# A nanobody against a bacterial DUF1232 protein

The target is a bacterial DUF1232 domain-containing protein: MTEQLELHPSGLSRSQFARLEEYMRAADSLALDELLNLTEGHLERASRIYQANRLNNVRLAAAIRDSIIAAASEWENLSMVARHWLAAAILYFAQADDQEPDFSSPIGFEDDAEVLNSCLRFAQLDELCLNPEDYDDV

The starting nanobody is: EVQLVESGGGLVQTGDSLRLSCAASGSISDLDIMAWFRQAPGKQRELVARVFSSGKISYADFAKVRFTISRDTAKQTVYLQMSSLRPEDTAVYYCAVFYDKQDYWGQGTQVTVSS

In silico complex, binder last:
Amino acid sequence: MTEQLELHPSGLSRSQFARLEEYMRAADSLALDELLNLTEGHLERASRIYQANRLNNVRLAAAIRDSIIAAASEWENLSMVARHWLAAAILYFAQADDQEPDFSSPIGFEDDAEVLNSCLRFAQLDELCLNPEDYDDV
Amino acid sequence: EVQLVESGGGLVQTGDSLRLSCAASGSISDLDIMAWFRQAPGKQRELVARVFSSGKISYADFAKVRFTISRDTAKQTVYLQMSSLRPEDTAVYYCAVFYDKQDYWGQGTQVTVSS
Repeated sequence: MTEQLELHPSGLSRSQFARLEEYMRAADSLALDELLNLTEGHLERASRIYQANRLNNVRLAAAIRDSIIAAASEWENLSMVARHWLAAAILYFAQADDQEPDFSSPIGFEDDAEVLNSCLRFAQLDELCLNPEDYDDV
Repeated sequence: EVQLVESGGGLVQTGDSLRLSCAASGSISDLDIMAWFRQAPGKQRELVARVFSSGKISYADFAKVRFTISRDTAKQTVYLQMSSLRPEDTAVYYCAVFYDKQDYWGQGTQVTVSS
């Protein structure tokens, strides 16, 4: 026996993984360009709200967007399973409206970064993973 | 809903140590992120330390050497051990948690460090 294959991302809490699974189903109906549009819209909203109240971690949100764009440039080289989980992680970050708590919380985007990192590691894109502490001093 | 109760603050002298506690209550069994923030008079609230669901820990620069965050997941409790306290550490210290896309905050506990 050589090793046991991983079938899903690891290192997430129960609530994080449960939401990621729900987003995986929702992401099945979305093309990559739609996911990228949602990502940019979410960042634009976070930036606008940050200018008003300075509570969210907009620097981390921008870094998340950049990692998503970089992962998208590798999309056709990823396994189908890795694409599924990454699409779910993108929705986990970007599926939001004006009432999204990430916009008013200093730790909300750290949650999103952890979820994205788990899916990036699953996709063997470890170099795109984020260290949220790099974005703390804003 | 999660409710947070901080304790352990007080008046101390420069060089002293304090241990802050934050007990989470309610129906939650897992927390995604647990953190300590502080706010000095006239300043914005700032991160002190946090621990992720994975157990990974990070600190603000001013806290890296002197403060230690830890958690007891069975008790849903977060601790902040503060050492070598200085007058500039005087602030209200807030416990915060993030769970299921929501943040929750305690009422804060005052730490005052006299010279």

Residues are numbered sequentially along each chain, not by an antibody scheme. All structures and binding outcomes here are computed, with nothing measured.

The nanobody sits across target helices and loops. CDR1 lies by target S13, S15 and Q16, CDR2 faces target E110, E114, E133 and D136, and CDR3 reaches target R19, Y92 and nearby carboxylates. Framework residues F37 and W105 rest against target P106.

## 1. R50Y

Binder R50, in CDR2, forms salt bridges with target E110 and D136. With tyrosine here, predicted affinity decreases sharply. The variant has no reliable pose, but a neutral ring presumably cannot replace that charge pairing.

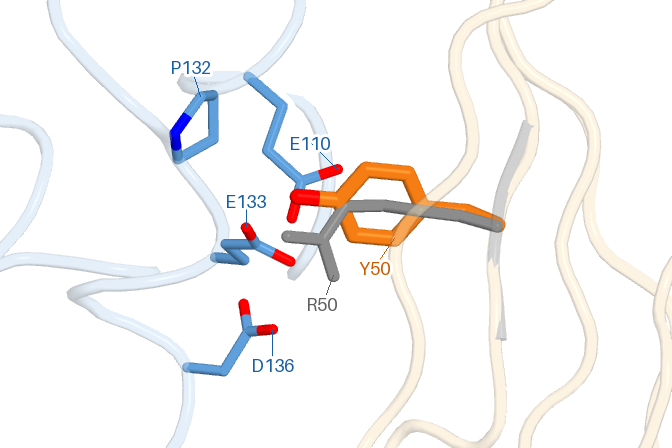
R50Y overlaid on the earlier pose, with the old side chain in gray, the new one in orange, and target E110, P132, E133 and D136 in blue. These views use one predicted model apiece and draw its polar contacts as dashes; the text goes by what most predictions agree on, which may be fewer bonds.

## 2. S53R

Binder S53, also in CDR2, grazes target G11, S13, Q16 and E114. Arginine is predicted to be very damaging, and the binder's placement becomes uncertain. Although target E114 offers an opposite charge, there may be too little room for so long a side chain.

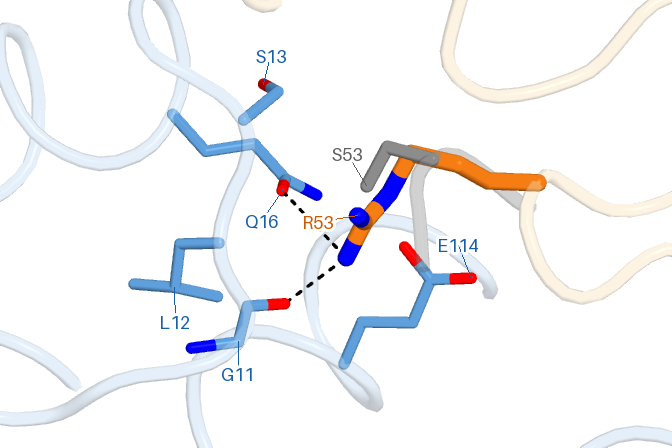
S53R beside target G11, L12, S13, Q16 and E114.

## 3. K101S

In CDR3, K101 lies against target R19 and Y92, hydrogen-bonds to the latter's backbone, and pairs with target E100, D102 and D112. Serine makes predicted binding much weaker. No convincing complex emerges, probably because a short, neutral residue leaves the acidic cluster without a partner.

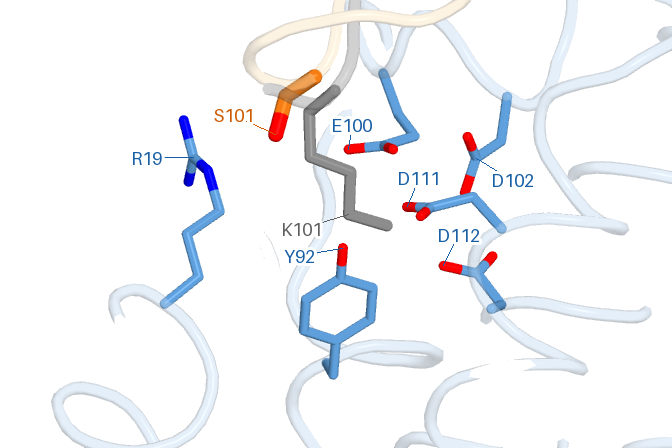
K101S overlaid on the earlier pose, with target R19, Y92, E100, D102 and D112.

## 4. Q102I

The next binder residue, Q102, only brushes target P101. Isoleucine is expected to hurt badly. The pose is no longer dependable, which so slight a contact does not explain; a β-branched residue might disturb the CDR3 turn.

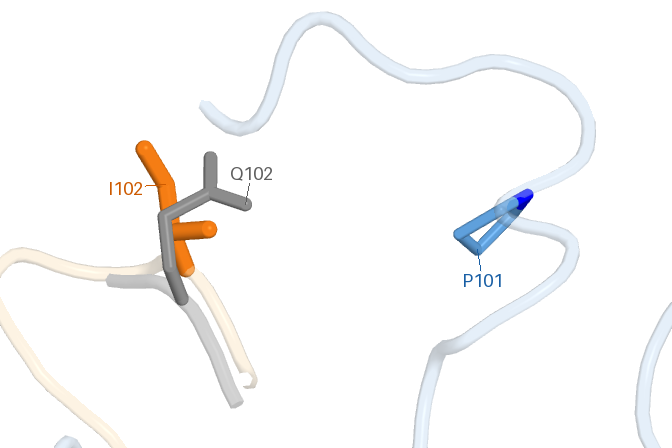
Q102I beside target P101.

## 5. Y99L

Binder Y99 rests on target S15. When it becomes leucine, predicted binding is greatly reduced, with no well-defined pose. The aromatic ring may provide packing or loop support that an aliphatic side chain cannot.

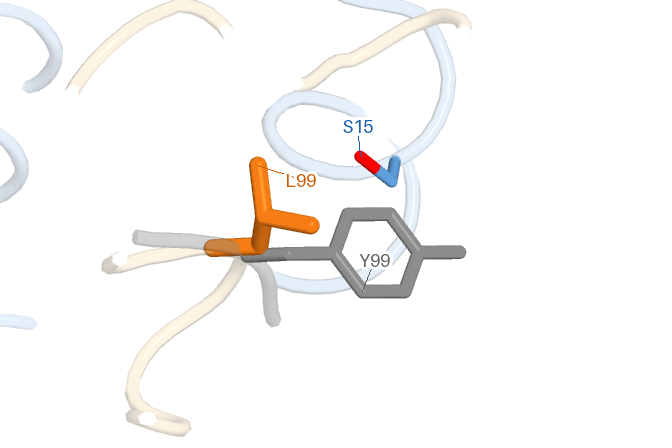
Y99L with target S15.

## 6. K101Y

This variant puts tyrosine where the binder's lysine meets target Y92 and the surrounding carboxylates. Predicted affinity decreases steeply. The model cannot place the nanobody reliably, and a bulky, uncharged ring seems a poor match for the acidic cluster.

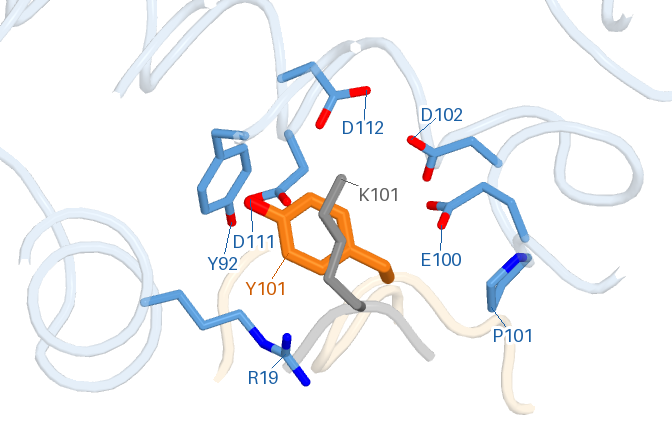
K101Y superimposed on the earlier pose, near target Y92, E100, D102 and D112.

## 7. K101E

Glutamate reverses the charge that binder K101 presents to target E100, D102 and D112. The mutation is predicted to be highly damaging. There is no trustworthy pose to inspect, but repulsion between carboxylates is a likely contributor.

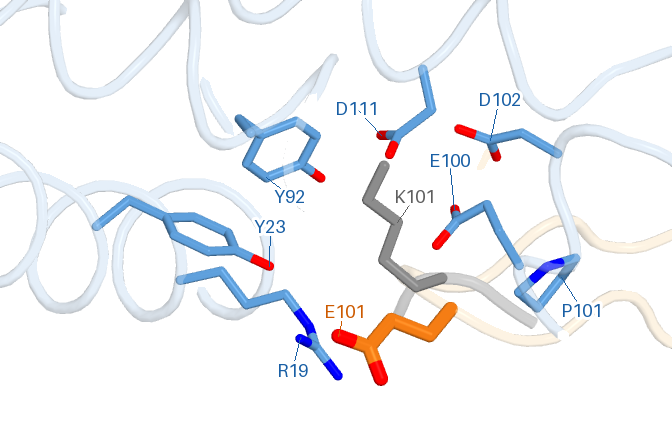
K101E laid onto the earlier pose, near target R19, Y92, E100, D102 and D111.

## 8. R50D

Aspartate replaces the binder arginine that bridges target E110 and D136. Predicted binding is far weaker, and the docking is uncertain. Together with the tyrosine result, this suggests that the site needs a positive charge with some reach.

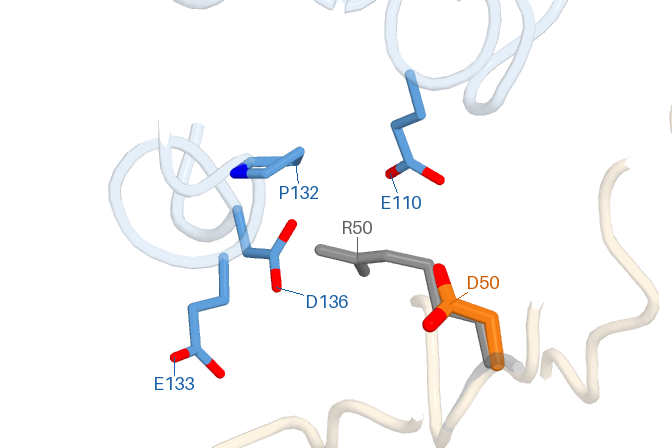
R50D overlaid on the earlier pose, with target E110, P132, E133 and D136.

## 9. S53A

Alanine removes the hydroxyl from binder S53, which skims target G11, S13, Q16 and E114. Predicted binding is greatly improved, and S53A becomes the running best.

A53 sits against target S13. Elsewhere, binder K56 gains a salt bridge to target E133, while binder R50 and D103 lose their packing against target E110 and S105, respectively. A methyl group may fit where arginine is too large and a hydroxyl is costly to bury, though the modest contact changes hardly account for so large a gain.

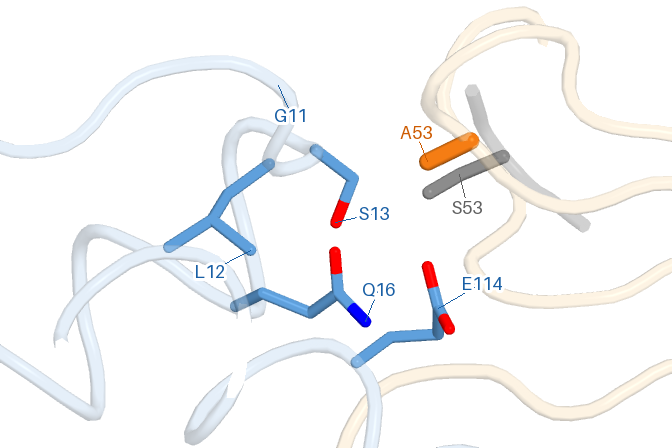
S53A beside target G11, L12, S13, Q16 and E114.

## 10. K101R

With S53A carried forward, arginine replaces the binder lysine paired with target E100, D102 and D112. Predicted affinity decreases markedly against the running best, and no reliable pose is found. Charge alone appears insufficient: in this background, the larger guanidinium group may be hard to accommodate.

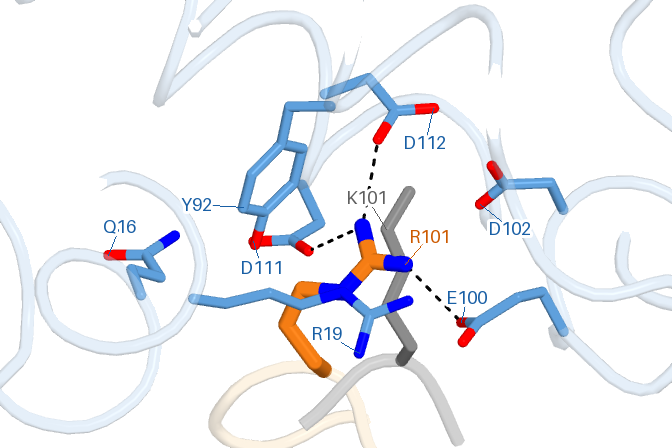
K101R with target R19, Y92, E100, D102, D111 and D112.

## 11. Y99D

Aspartate takes the place of the binder ring lying on target S15. This is expected to hurt severely. The complex is poorly defined, as with leucine, again suggesting a role for the ring beyond its modest contact with the target.

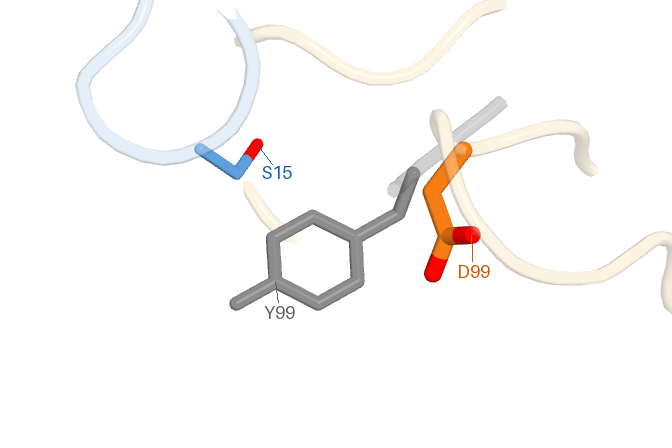
Y99D next to target S15.

## 12. K101D

Binder K101 now gives way to a short acid, facing the same target E100, D102 and D112. Predicted binding is much weaker than for the running best. No credible pose remains; as with glutamate, attraction has probably turned into repulsion.

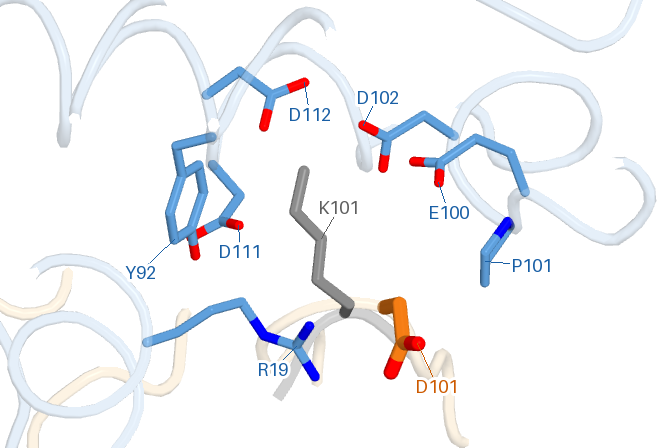
K101D superimposed on the earlier pose, with target Y92, E100, D102 and D112.

## 13. D30N/F52H/F98W

In the running best, binder D30 forms a salt bridge with target R14. Binder F52 covers target E110, E114 and P132, and binder F98 lies on target I107, G108 and D111. With asparagine, histidine and tryptophan in their places, predicted binding is essentially unchanged, and the mutations are not kept.

N30 loses the salt bridge and only grazes target S13 and S15. H52 hydrogen-bonds to target E110 and still touches E114. W98 keeps the old packing, extends to target P101, D102 and S105, and hydrogen-bonds to target D111. Binder K56 also gains a hydrogen bond to target N131. Gains and losses may cancel, but their separate effects are unknown.

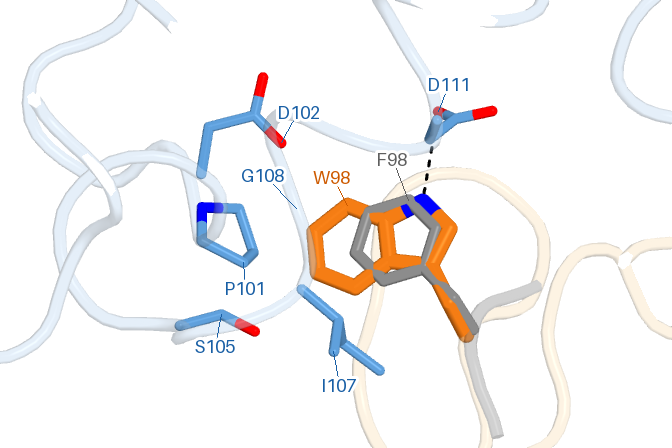
F98W with target P101, D102, S105, I107, G108 and D111.

## 14. F52A/F98R/K101R

Here alanine replaces the binder ring over target E110, E114 and P132. Arginines replace both the ring over target I107, G108 and D111 and the lysine in the acidic cluster. Predicted affinity increases, and this variant, which retains S53A, becomes the running best.

A52 touches only target E114. R98 forms salt bridges with target D102 and D111 and lies against G108. R101 keeps the lysine's contacts and adds a salt bridge to target D111. Binder K56 hydrogen-bonds to target N131, and binder D103 meets target I107.

More positive charge plausibly suits this acidic surface, but no single mutation can take the credit. K101R without its companions is predicted to be very damaging, so one or both of them apparently change how that arginine is accommodated.

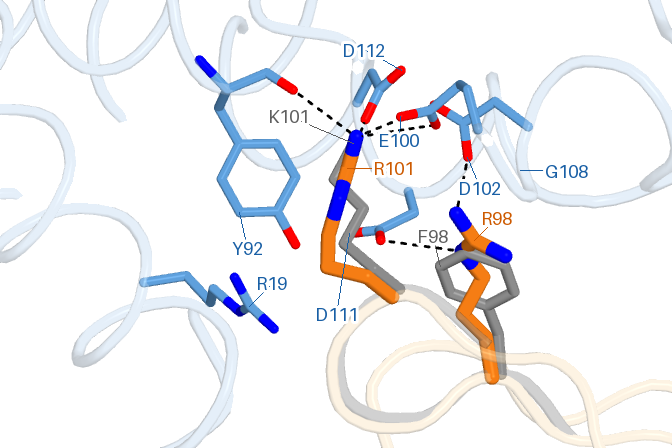
F98R and K101R among target R19, Y92, E100, D102, G108, D111 and D112.

## 15. S58G

Binder S58, in CDR2, leans on target E133, and glycine removes its side chain. The mutation is predicted to be advantageous and joins the running best.

G58 scarcely reaches target E133, but that glutamate now makes a backbone hydrogen bond with binder Y59 and contacts binder K64. Binder K56 trades its hydrogen bond to target N131 for packing, and binder D103 leaves target I107. Removing the serine may let the neighbouring stretch of the nanobody settle closer.

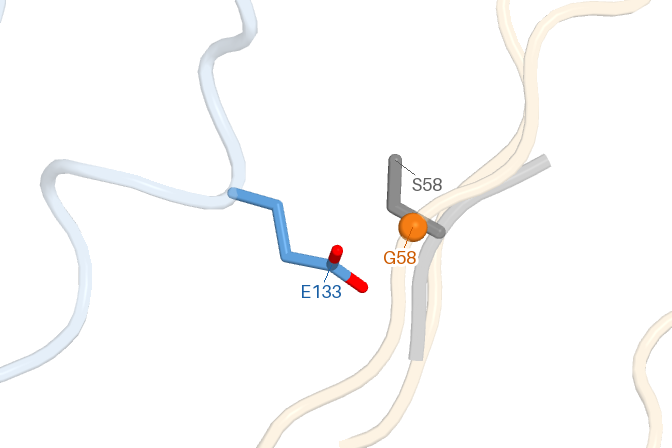
S58G beside target E133.

## What this target wants

The best design overall carries F52A/S53A/S58G/F98R/K101R: EVQLVESGGGLVQTGDSLRLSCAASGSISDLDIMAWFRQAPGKQRELVARVAASGKIGYADFAKVRFTISRDTAKQTVYLQMSSLRPEDTAVYYCAVRYDRQDYWGQGTQVTVSS

Its predicted binding is far stronger than that of the starting design, and its interface is modelled with confidence.

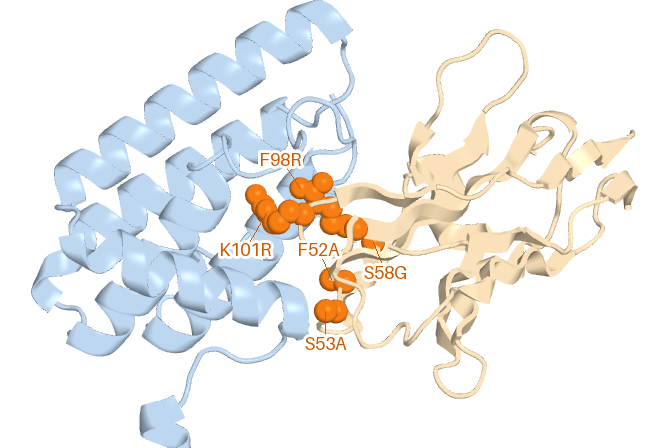
The final complex, with the target in pale blue, the binder in pale orange, and side chains that differ from the start as orange spheres.

The predictions favor long, positive side chains against the target's acidic patches: binder R50 at target E110 and D136, and binder position 101 at target D102 and D112. Lysine serves at 101 in the starting background, whereas arginine is favored there only alongside F52A/F98R, with R98 reaching target D102 and D111.

Elsewhere in CDR2 they favor small residues: alanine at 53, glycine at 58 and, within the combination tested, alanine at 52. Tyrosine is preferred at binder position 99, against target S15, and glutamine over isoleucine at 102. Binder I33, F37 and W105 supply hydrophobic packing around target P106 and I107, though no variant tests them.

The changes to avoid, by these predictions, are neutral or acidic residues at binder positions 50 and 101, a long charged side chain at 53, and loss of the ring at 99.